# Substitutions in a minibinder against an Umboniibacter outer membrane protein

The target is a beta-barrel outer membrane protein from Umboniibacter, and the sequence shown may be one domain of it. The binding site spans several strands and adjoining loops, with a mixture of aromatic, aliphatic and charged side chains. The binder is a helical, 72-residue minibinder.

Target sequence: MIWRTLLLAIGLALPLAASAENQFRIGGEFTLAREADNVFGDSTAVQAQFVGEYVFNQTIGINIELGEYVNSSDDFDLDVRARLVQSFATLYLPVNDDLRFYGGAGYYWMNDIDLCDADNCIDLDDFSSSDYALQGGIEFSDFDGWAFAVEYEGLRGKDDFENSIGFRFGYAF

Starting binder: PKDAKRFIRKALKAYEEYLEEKGIDEVDSDDAMNYLNDVMEIYRKHKDEVEDPKSDDFMDEVVKKAIEKRKQ

Predicted structure:
Amino acid sequence: MIWRTLLLAIGLALPLAASAENQFRIGGEFTLAREADNVFGDSTAVQAQFVGEYVFNQTIGINIELGEYVNSSDDFDLDVRARLVQSFATLYLPVNDDLRFYGGAGYYWMNDIDLCDADNCIDLDDFSSSDYALQGGIEFSDFDGWAFAVEYEGLRGKDDFENSIGFRFGYAF
Amino acid sequence: PKDAKRFIRKALKAYEEYLEEKGIDEVDSDDAMNYLNDVMEIYRKHKDEVEDPKSDDFMDEVVKKAIEKRKQ
Repeated sequence: MIWRTLLLAIGLALPLAASAENQFRIGGEFTLAREADNVFGDSTAVQAQFVGEYVFNQTIGINIELGEYVNSSDDFDLDVRARLVQSFATLYLPVNDDLRFYGGAGYYWMNDIDLCDADNCIDLDDFSSSDYALQGGIEFSDFDGWAFAVEYEGLRGKDDFENSIGFRFGYAF
Repeated sequence: PKDAKRFIRKALKAYEEYLEEKGIDEVDSDDAMNYLNDVMEIYRKHKDEVEDPKSDDFMDEVVKKAIEKRKQ
């Protein structure tokens, strides 16, 4: 009940806040990281996210990314699976009318972590974590309609970052 | 995300060394999962006794205890 009212209120307020210079954008993001680690073997991490973003004056965006993280090992046939939520404040720097750099910083929350083989999962929720994150890339868009980007994303770990590269696509209203 | 992977890497490395010591050539998936369950059980039992349960020293100690349990 209350969630529907909140979603409706947000949906009505967002279009009213959007001027010719401000936009609401939705889309998806896929990133991939390949890690060559002899002990766990080669591993591939994939993130698949839904992205919602509000961009002020085509310059500063605030986004939320919701989705899944899967890290698969080739050598042991094991997956680390988690729910991944992220939020960034992102600066867009125009190169021209259709192309811009962007860079941002934010935070991630990784929860509901499981280690799975084909049949069984082990609960790794004790390793649920949050820390700062970075994103950056090159976007092809005119802030009216479709957008496409090649993106770097780094999730802060204990001593370094988990780095990934991928693409983001979306539509601006 | 790297802390969990680092811990499992340490656990699996020790498990492989244990299997080599025993002369076992192939990994039984069910046995590996049982071992990893033991590792997590020991981790949960002792994580509140240390200031940094994500430290290499603590992770190594947990893995050591899990391997010692299997030798008994």

All structures and binding effects are computational predictions, not experimental measurements. Each design is compared with the parent sequence, meaning the best design up to that point. Substitutions are always in the binder.

## Binder helix 2 and the amino terminus

The Met40Lys variant is predicted to have reduced affinity. In helix 2, Met40 lies against target Ile122, Leu124 and Phe127, whereas lysine retains only Ile122. Binder Asn37 also loses Ile122, and Arg44 loses its hydrogen bond to the backbone of target Asp123. A charged tip probably suits this hydrophobic patch poorly.

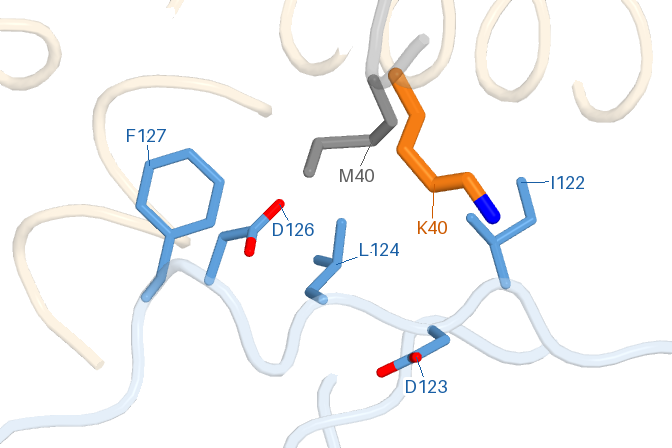
Met40Lys beside target Ile122, Leu124 and Phe127, with the old side chain gray, the new one orange and target residues blue. Only one of the repeated predictions is pictured each time, with dashes for its possible hydrogen bonds; the text goes by what most predictions agree on, which may be fewer bonds.

With Lys2Arg and Asp3Leu in the amino-terminal loop, the binder performs like the parent sequence in the prediction. Arginine keeps the salt bridge to target Asp160 and adds one to Glu35, but gives up Glu162 and a hydrogen bond to the Phe161 backbone. Leu3 rests on target Phe127, which aspartate only grazes. Gains and losses may cancel, and neither substitution is kept.

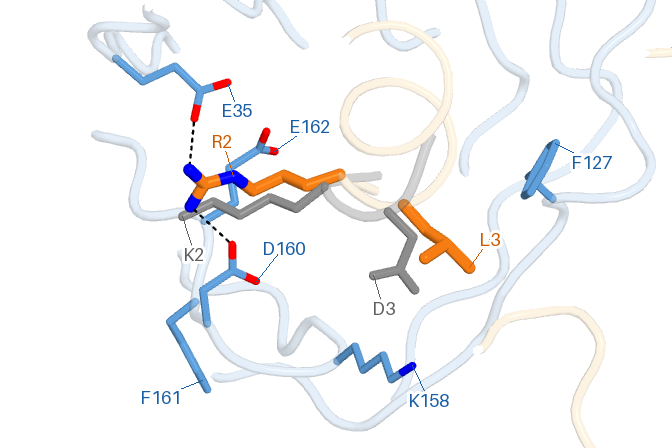
Lys2Arg and Asp3Leu with target Glu35, Phe127, Asp160 and Glu162.

The binder bearing Met40Glu and Lys47Arg is predicted to engage the target less tightly than the parent sequence does. No reliable pose emerges, so the new contacts are unknown. Arginine could in principle preserve the salt bridge from Lys47 to target Asp126. Glutamate would put another charge on the hydrophobic patch, a plausible cause that this pair does not isolate.

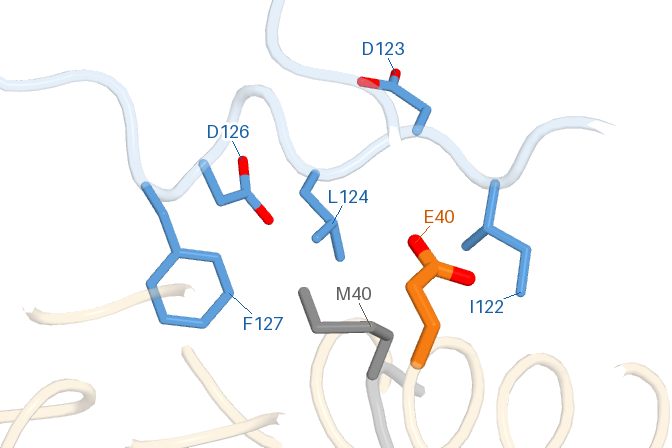
Met40Glu with target Ile122, Leu124, Asp126 and Phe127.

Lys5Tyr, in helix 1, is computed to be affinity-neutral. The salt bridge to target Glu35 gives way to a hydrogen bond with Asn71 and packing against Asn71 and Val80, while binder Ile8 loses target Phe40. The exchange appears even, and the parent sequence stands.

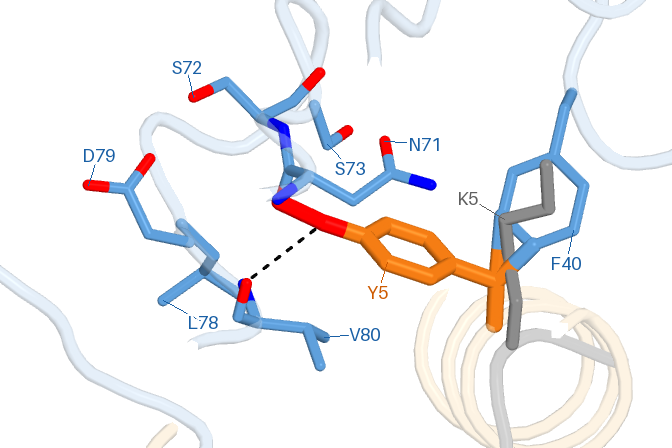
Lys5Tyr with target Phe40, Asn71 and Val80.

A design combining Pro1Asp and Ile8His falls far below the parent sequence in predicted binding. Originally, Pro1 meets target Tyr69, Tyr108 and Met110, and Ile8 in helix 1 meets Phe40, Leu115 and Leu124. The variant cannot be placed with confidence. Both substitutions bring polar groups to largely hydrophobic surfaces, and either could be responsible.

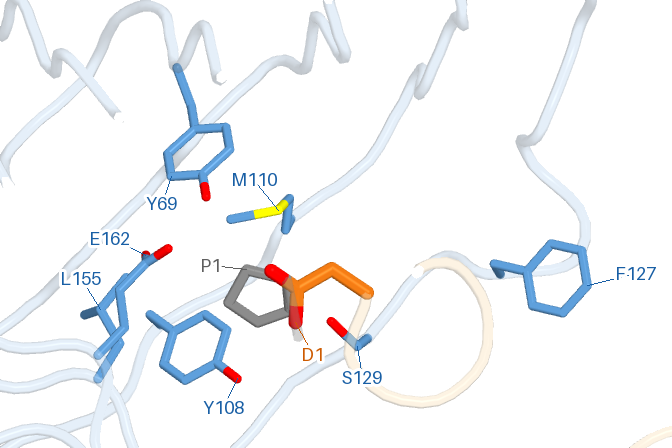
Pro1Asp with target Tyr69, Tyr108, Met110 and Glu162.

## Binder loops and the neighboring target strands

The binder bearing Asp3Tyr and Lys54Tyr is modelled to engage the target more tightly than the parent sequence does. Both original loop residues make only marginal contact. Tyr3 now lies against target Phe127 and Ser129, and Tyr54 contacts Phe127 while hydrogen-bonding to the Asp126 backbone. Binder Lys2 also trades its salt bridge with target Asp160 for one with Asp131. Fuller burial of Phe127 may explain the gain, although the credit cannot be divided. Both tyrosines are carried forward.

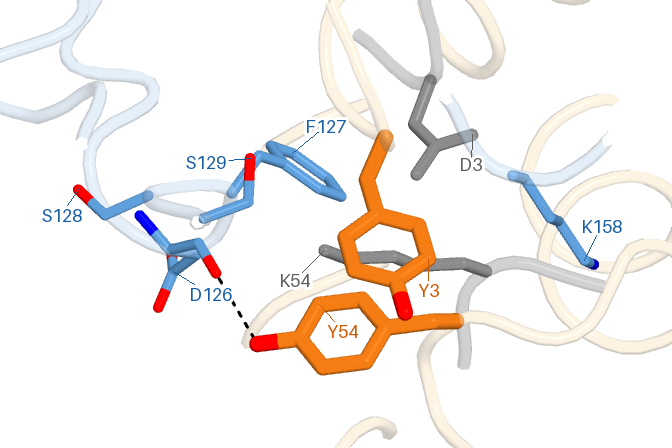
Lys54Tyr and Asp3Tyr with target Asp126, Phe127 and Ser129.

Pro1Met is predicted to enhance affinity. In this parent sequence, proline touches target Tyr108, Met110, Leu155 and Glu162. Methionine keeps Met110 and otherwise reaches Tyr69, Val80 and Ile113. Its flexible, nonpolar chain probably fits this hydrophobic cluster better than the short proline ring does. Met1 is retained.

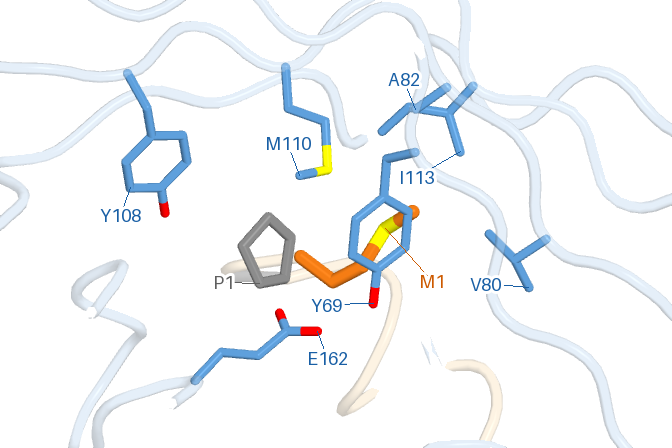
Pro1Met with target Tyr69, Val80, Met110 and Ile113.

Assessed in this new background, Lys5Tyr matches the parent sequence in computed binding. Tyrosine gives up the salt bridge to target Glu35, keeps Val39, adds packing against Tyr69, Asn71 and Val80, and hydrogen-bonds to Tyr69 and Asn71. The broader contact may only offset the lost charge pair, and the substitution is not adopted here.

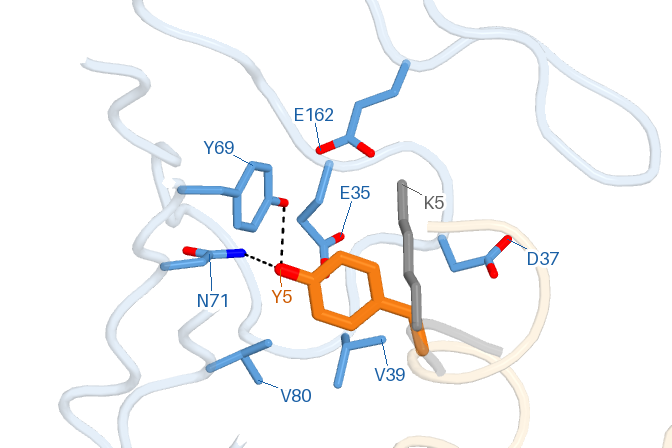
Lys5Tyr with target Glu35, Val39, Tyr69, Asn71 and Val80.

With Met1Tyr and Met59Leu, the binder is expected to hold the target less tightly than the parent sequence does. Tyr1 keeps target Tyr69 and Met110 and gains Tyr108, along with hydrogen bonds to Phe127, Ser129 and Glu162, but leaves Val80 and Ile113. In helix 3, the faint contact of Met59 with target Phe127 disappears. The new hydrogen bonds may not repay the lost hydrophobic fit, though Leu59 could also contribute.

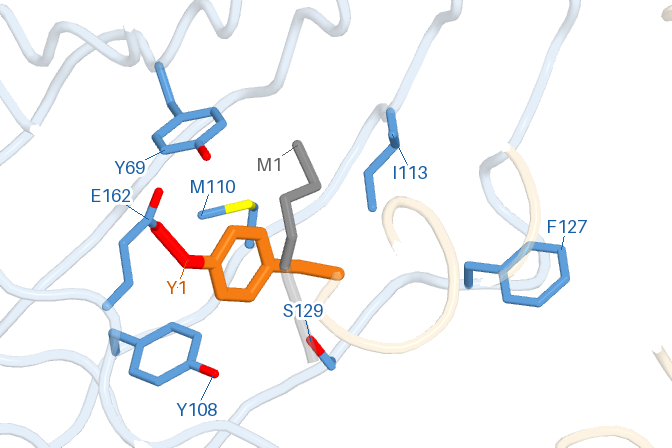
Met1Tyr with target Tyr69, Tyr108, Met110, Ile113 and Glu162.

## The target-facing sides of binder helices 1 and 2

The Asn37Gln variant leaves predicted affinity essentially unchanged. Both amides rest against target Ile122 from helix 2, and the extra methylene finds no new partner. Asn37 stays.

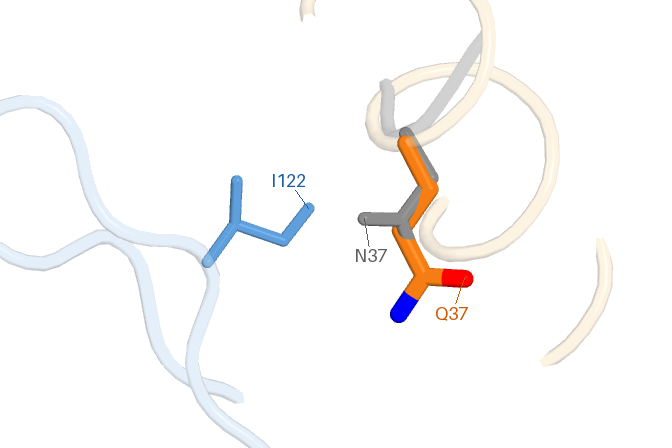
Asn37Gln beside target Ile122.

Carrying Lys5Tyr and Ala32Leu, the binder outperforms the parent sequence in the prediction. Tyr5 again exchanges the Glu35 salt bridge for contacts with target Tyr69, Asn71 and Val80. In helix 2, Ala32 scarcely reaches target Phe76, whereas leucine packs against both Phe76 and Leu78. Binder Ser29 gains a hydrogen bond to target Asp117, Leu36 meets Ile122 and Arg44 pairs with Asp123, although Tyr3 loses its packing.

Because Lys5Tyr alone is neutral in the same parent sequence, the gain points to Leu32, perhaps through filling a hydrophobic gap. Whether it needs Tyr5 is untested. Both substitutions are carried forward.

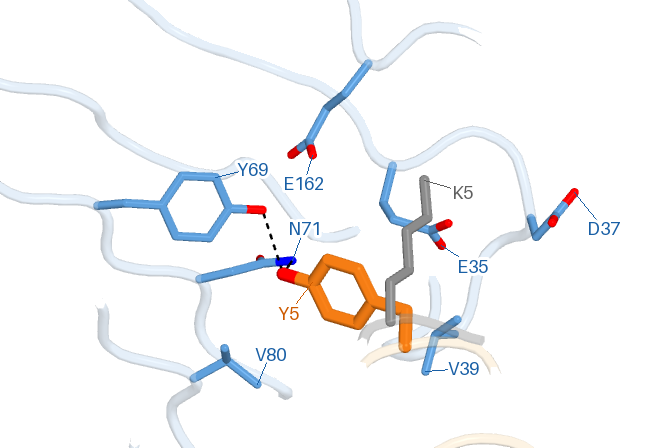
Lys5Tyr with target Glu35, Val39, Tyr69, Asn71 and Val80.

The binder bearing Met1Trp and Leu12Ile is predicted to engage the target far less tightly than the parent sequence does. Like tyrosine, tryptophan reaches target Tyr108 and forms new hydrogen bonds but abandons Val80 and Ile113. Ile12 preserves the contact of helix 1 with target Phe76, yet binder Leu32 loses Leu78 and Lys2 loses its Asp131 salt bridge. A bulky ring may shift the amino terminus, and beta-branched isoleucine is less favorable in a helix, so either could contribute.

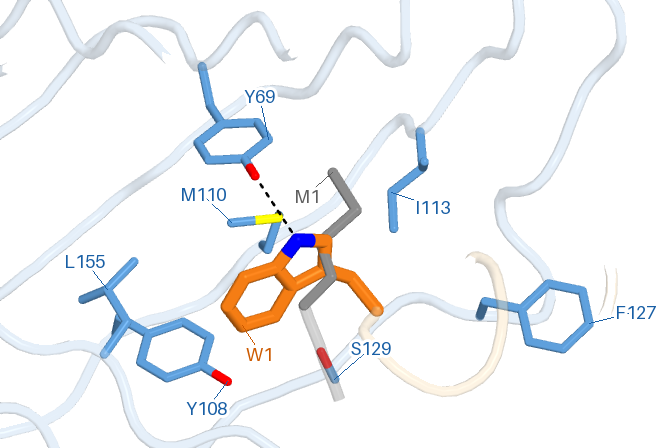
Met1Trp with target Tyr69, Tyr108, Met110, Ile113 and Phe127.

Together, Lys2Glu and Tyr5Ala reduce computed affinity. Lys2 forms a salt bridge with target Asp131, whereas glutamate hydrogen-bonds to the Lys158 backbone and sits near the like charge of Asp159. Ala5 touches target Asn38 and Val39 but loses Tyr69, Asn71 and Val80. Charge repulsion and lost packing are both plausible causes.

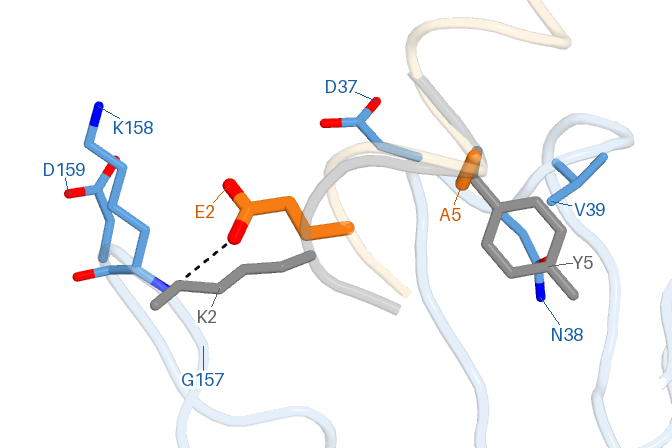
Lys2Glu and Tyr5Ala with target Asn38, Val39, Lys158 and Asp159, the old binder laid onto the new pose.

The design with Ala4Tyr and Asn37His underperforms the parent sequence in modelled binding. Ala4, in helix 1, touches only target Phe127. Tyrosine adds packing against Tyr69 and Val80 and hydrogen bonds to Tyr69 and Asn71, but binder Met1 loses Val80, Ile113 and its backbone hydrogen bond to Glu162. His37 keeps target Ile122. The new ring may crowd out Met1, although an effect of histidine is not excluded.

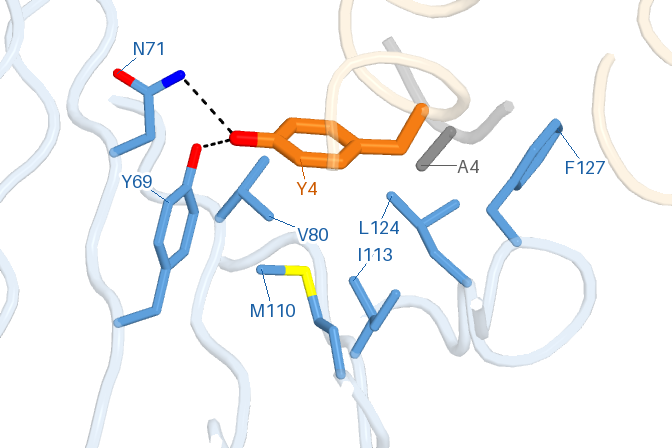
Ala4Tyr with target Tyr69, Asn71, Val80, Ile113 and Phe127.

With Tyr5Gln and Asn37Thr, the binder is predicted to grip the target less tightly than the parent sequence does. Glutamine preserves the hydrogen bonds to target Tyr69 and Asn71 and adds one to the Val39 backbone, but no longer packs against Tyr69 or Val80. Thr37 only brushes target Ile122, and binder Lys2 switches from Asp131 to Asp160. Reduced packing at either substituted position could account for the decline.

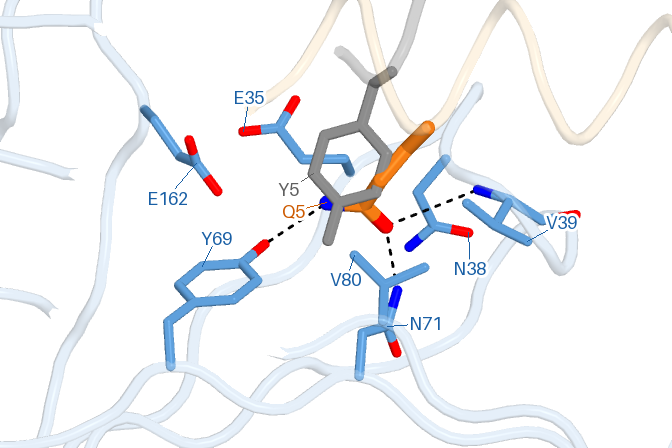
Tyr5Gln with target Val39, Tyr69, Asn71 and Val80.

## The interface as a whole

The best design carries Pro1Met, Asp3Tyr, Lys5Tyr, Ala32Leu and Lys54Tyr. It is predicted to bind far better than the starting binder, and its interface is modelled with confidence.

Final binder: MKYAYRFIRKALKAYEEYLEEKGIDEVDSDDLMNYLNDVMEIYRKHKDEVEDPYSDDFMDEVVKKAIEKRKQ

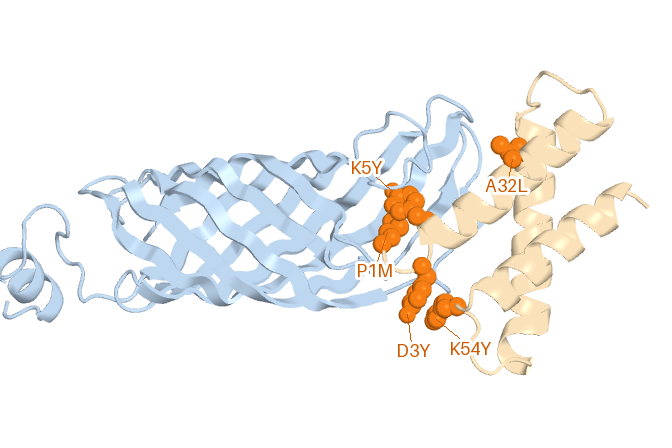
The final complex, with the target pale blue, the binder pale orange and side chains that differ from the start shown as orange spheres.

The predictions favor nonpolar side chains matched to the target's hydrophobic patches. Binder position 1 suits flexible methionine against Tyr69, Val80, Met110 and Ile113. Position 32 suits leucine against Phe76 and Leu78, and position 40 suits methionine against Ile122, Leu124 and Phe127. Binder Ile8 covers target Val39, Leu115 and Leu124, while Ala4, Phe7, Tyr43 and Tyr54 surround Phe127. Tyrosines at positions 3 and 54 are favored as a pair, although only Tyr54 keeps steady contacts in the final complex.

At the acidic margins, the models retain positive side chains: binder Lys2 pairs with target Asp131, Arg6 with Asp159, Arg9 with Asp37, and Arg44 and Lys47 with Asp126. Position 5 accepts lysine or tyrosine, and position 37 either amide.

The predictions most directly disfavor lysine at position 40. Evidence from paired substitutions also cautions against acidic residues at positions 1, 2 and 40, histidine at 8, large rings at 1 and 4, and trimming Tyr5 to alanine or glutamine. Added hydrogen bonds do not ensure better predicted binding when existing hydrophobic packing is lost.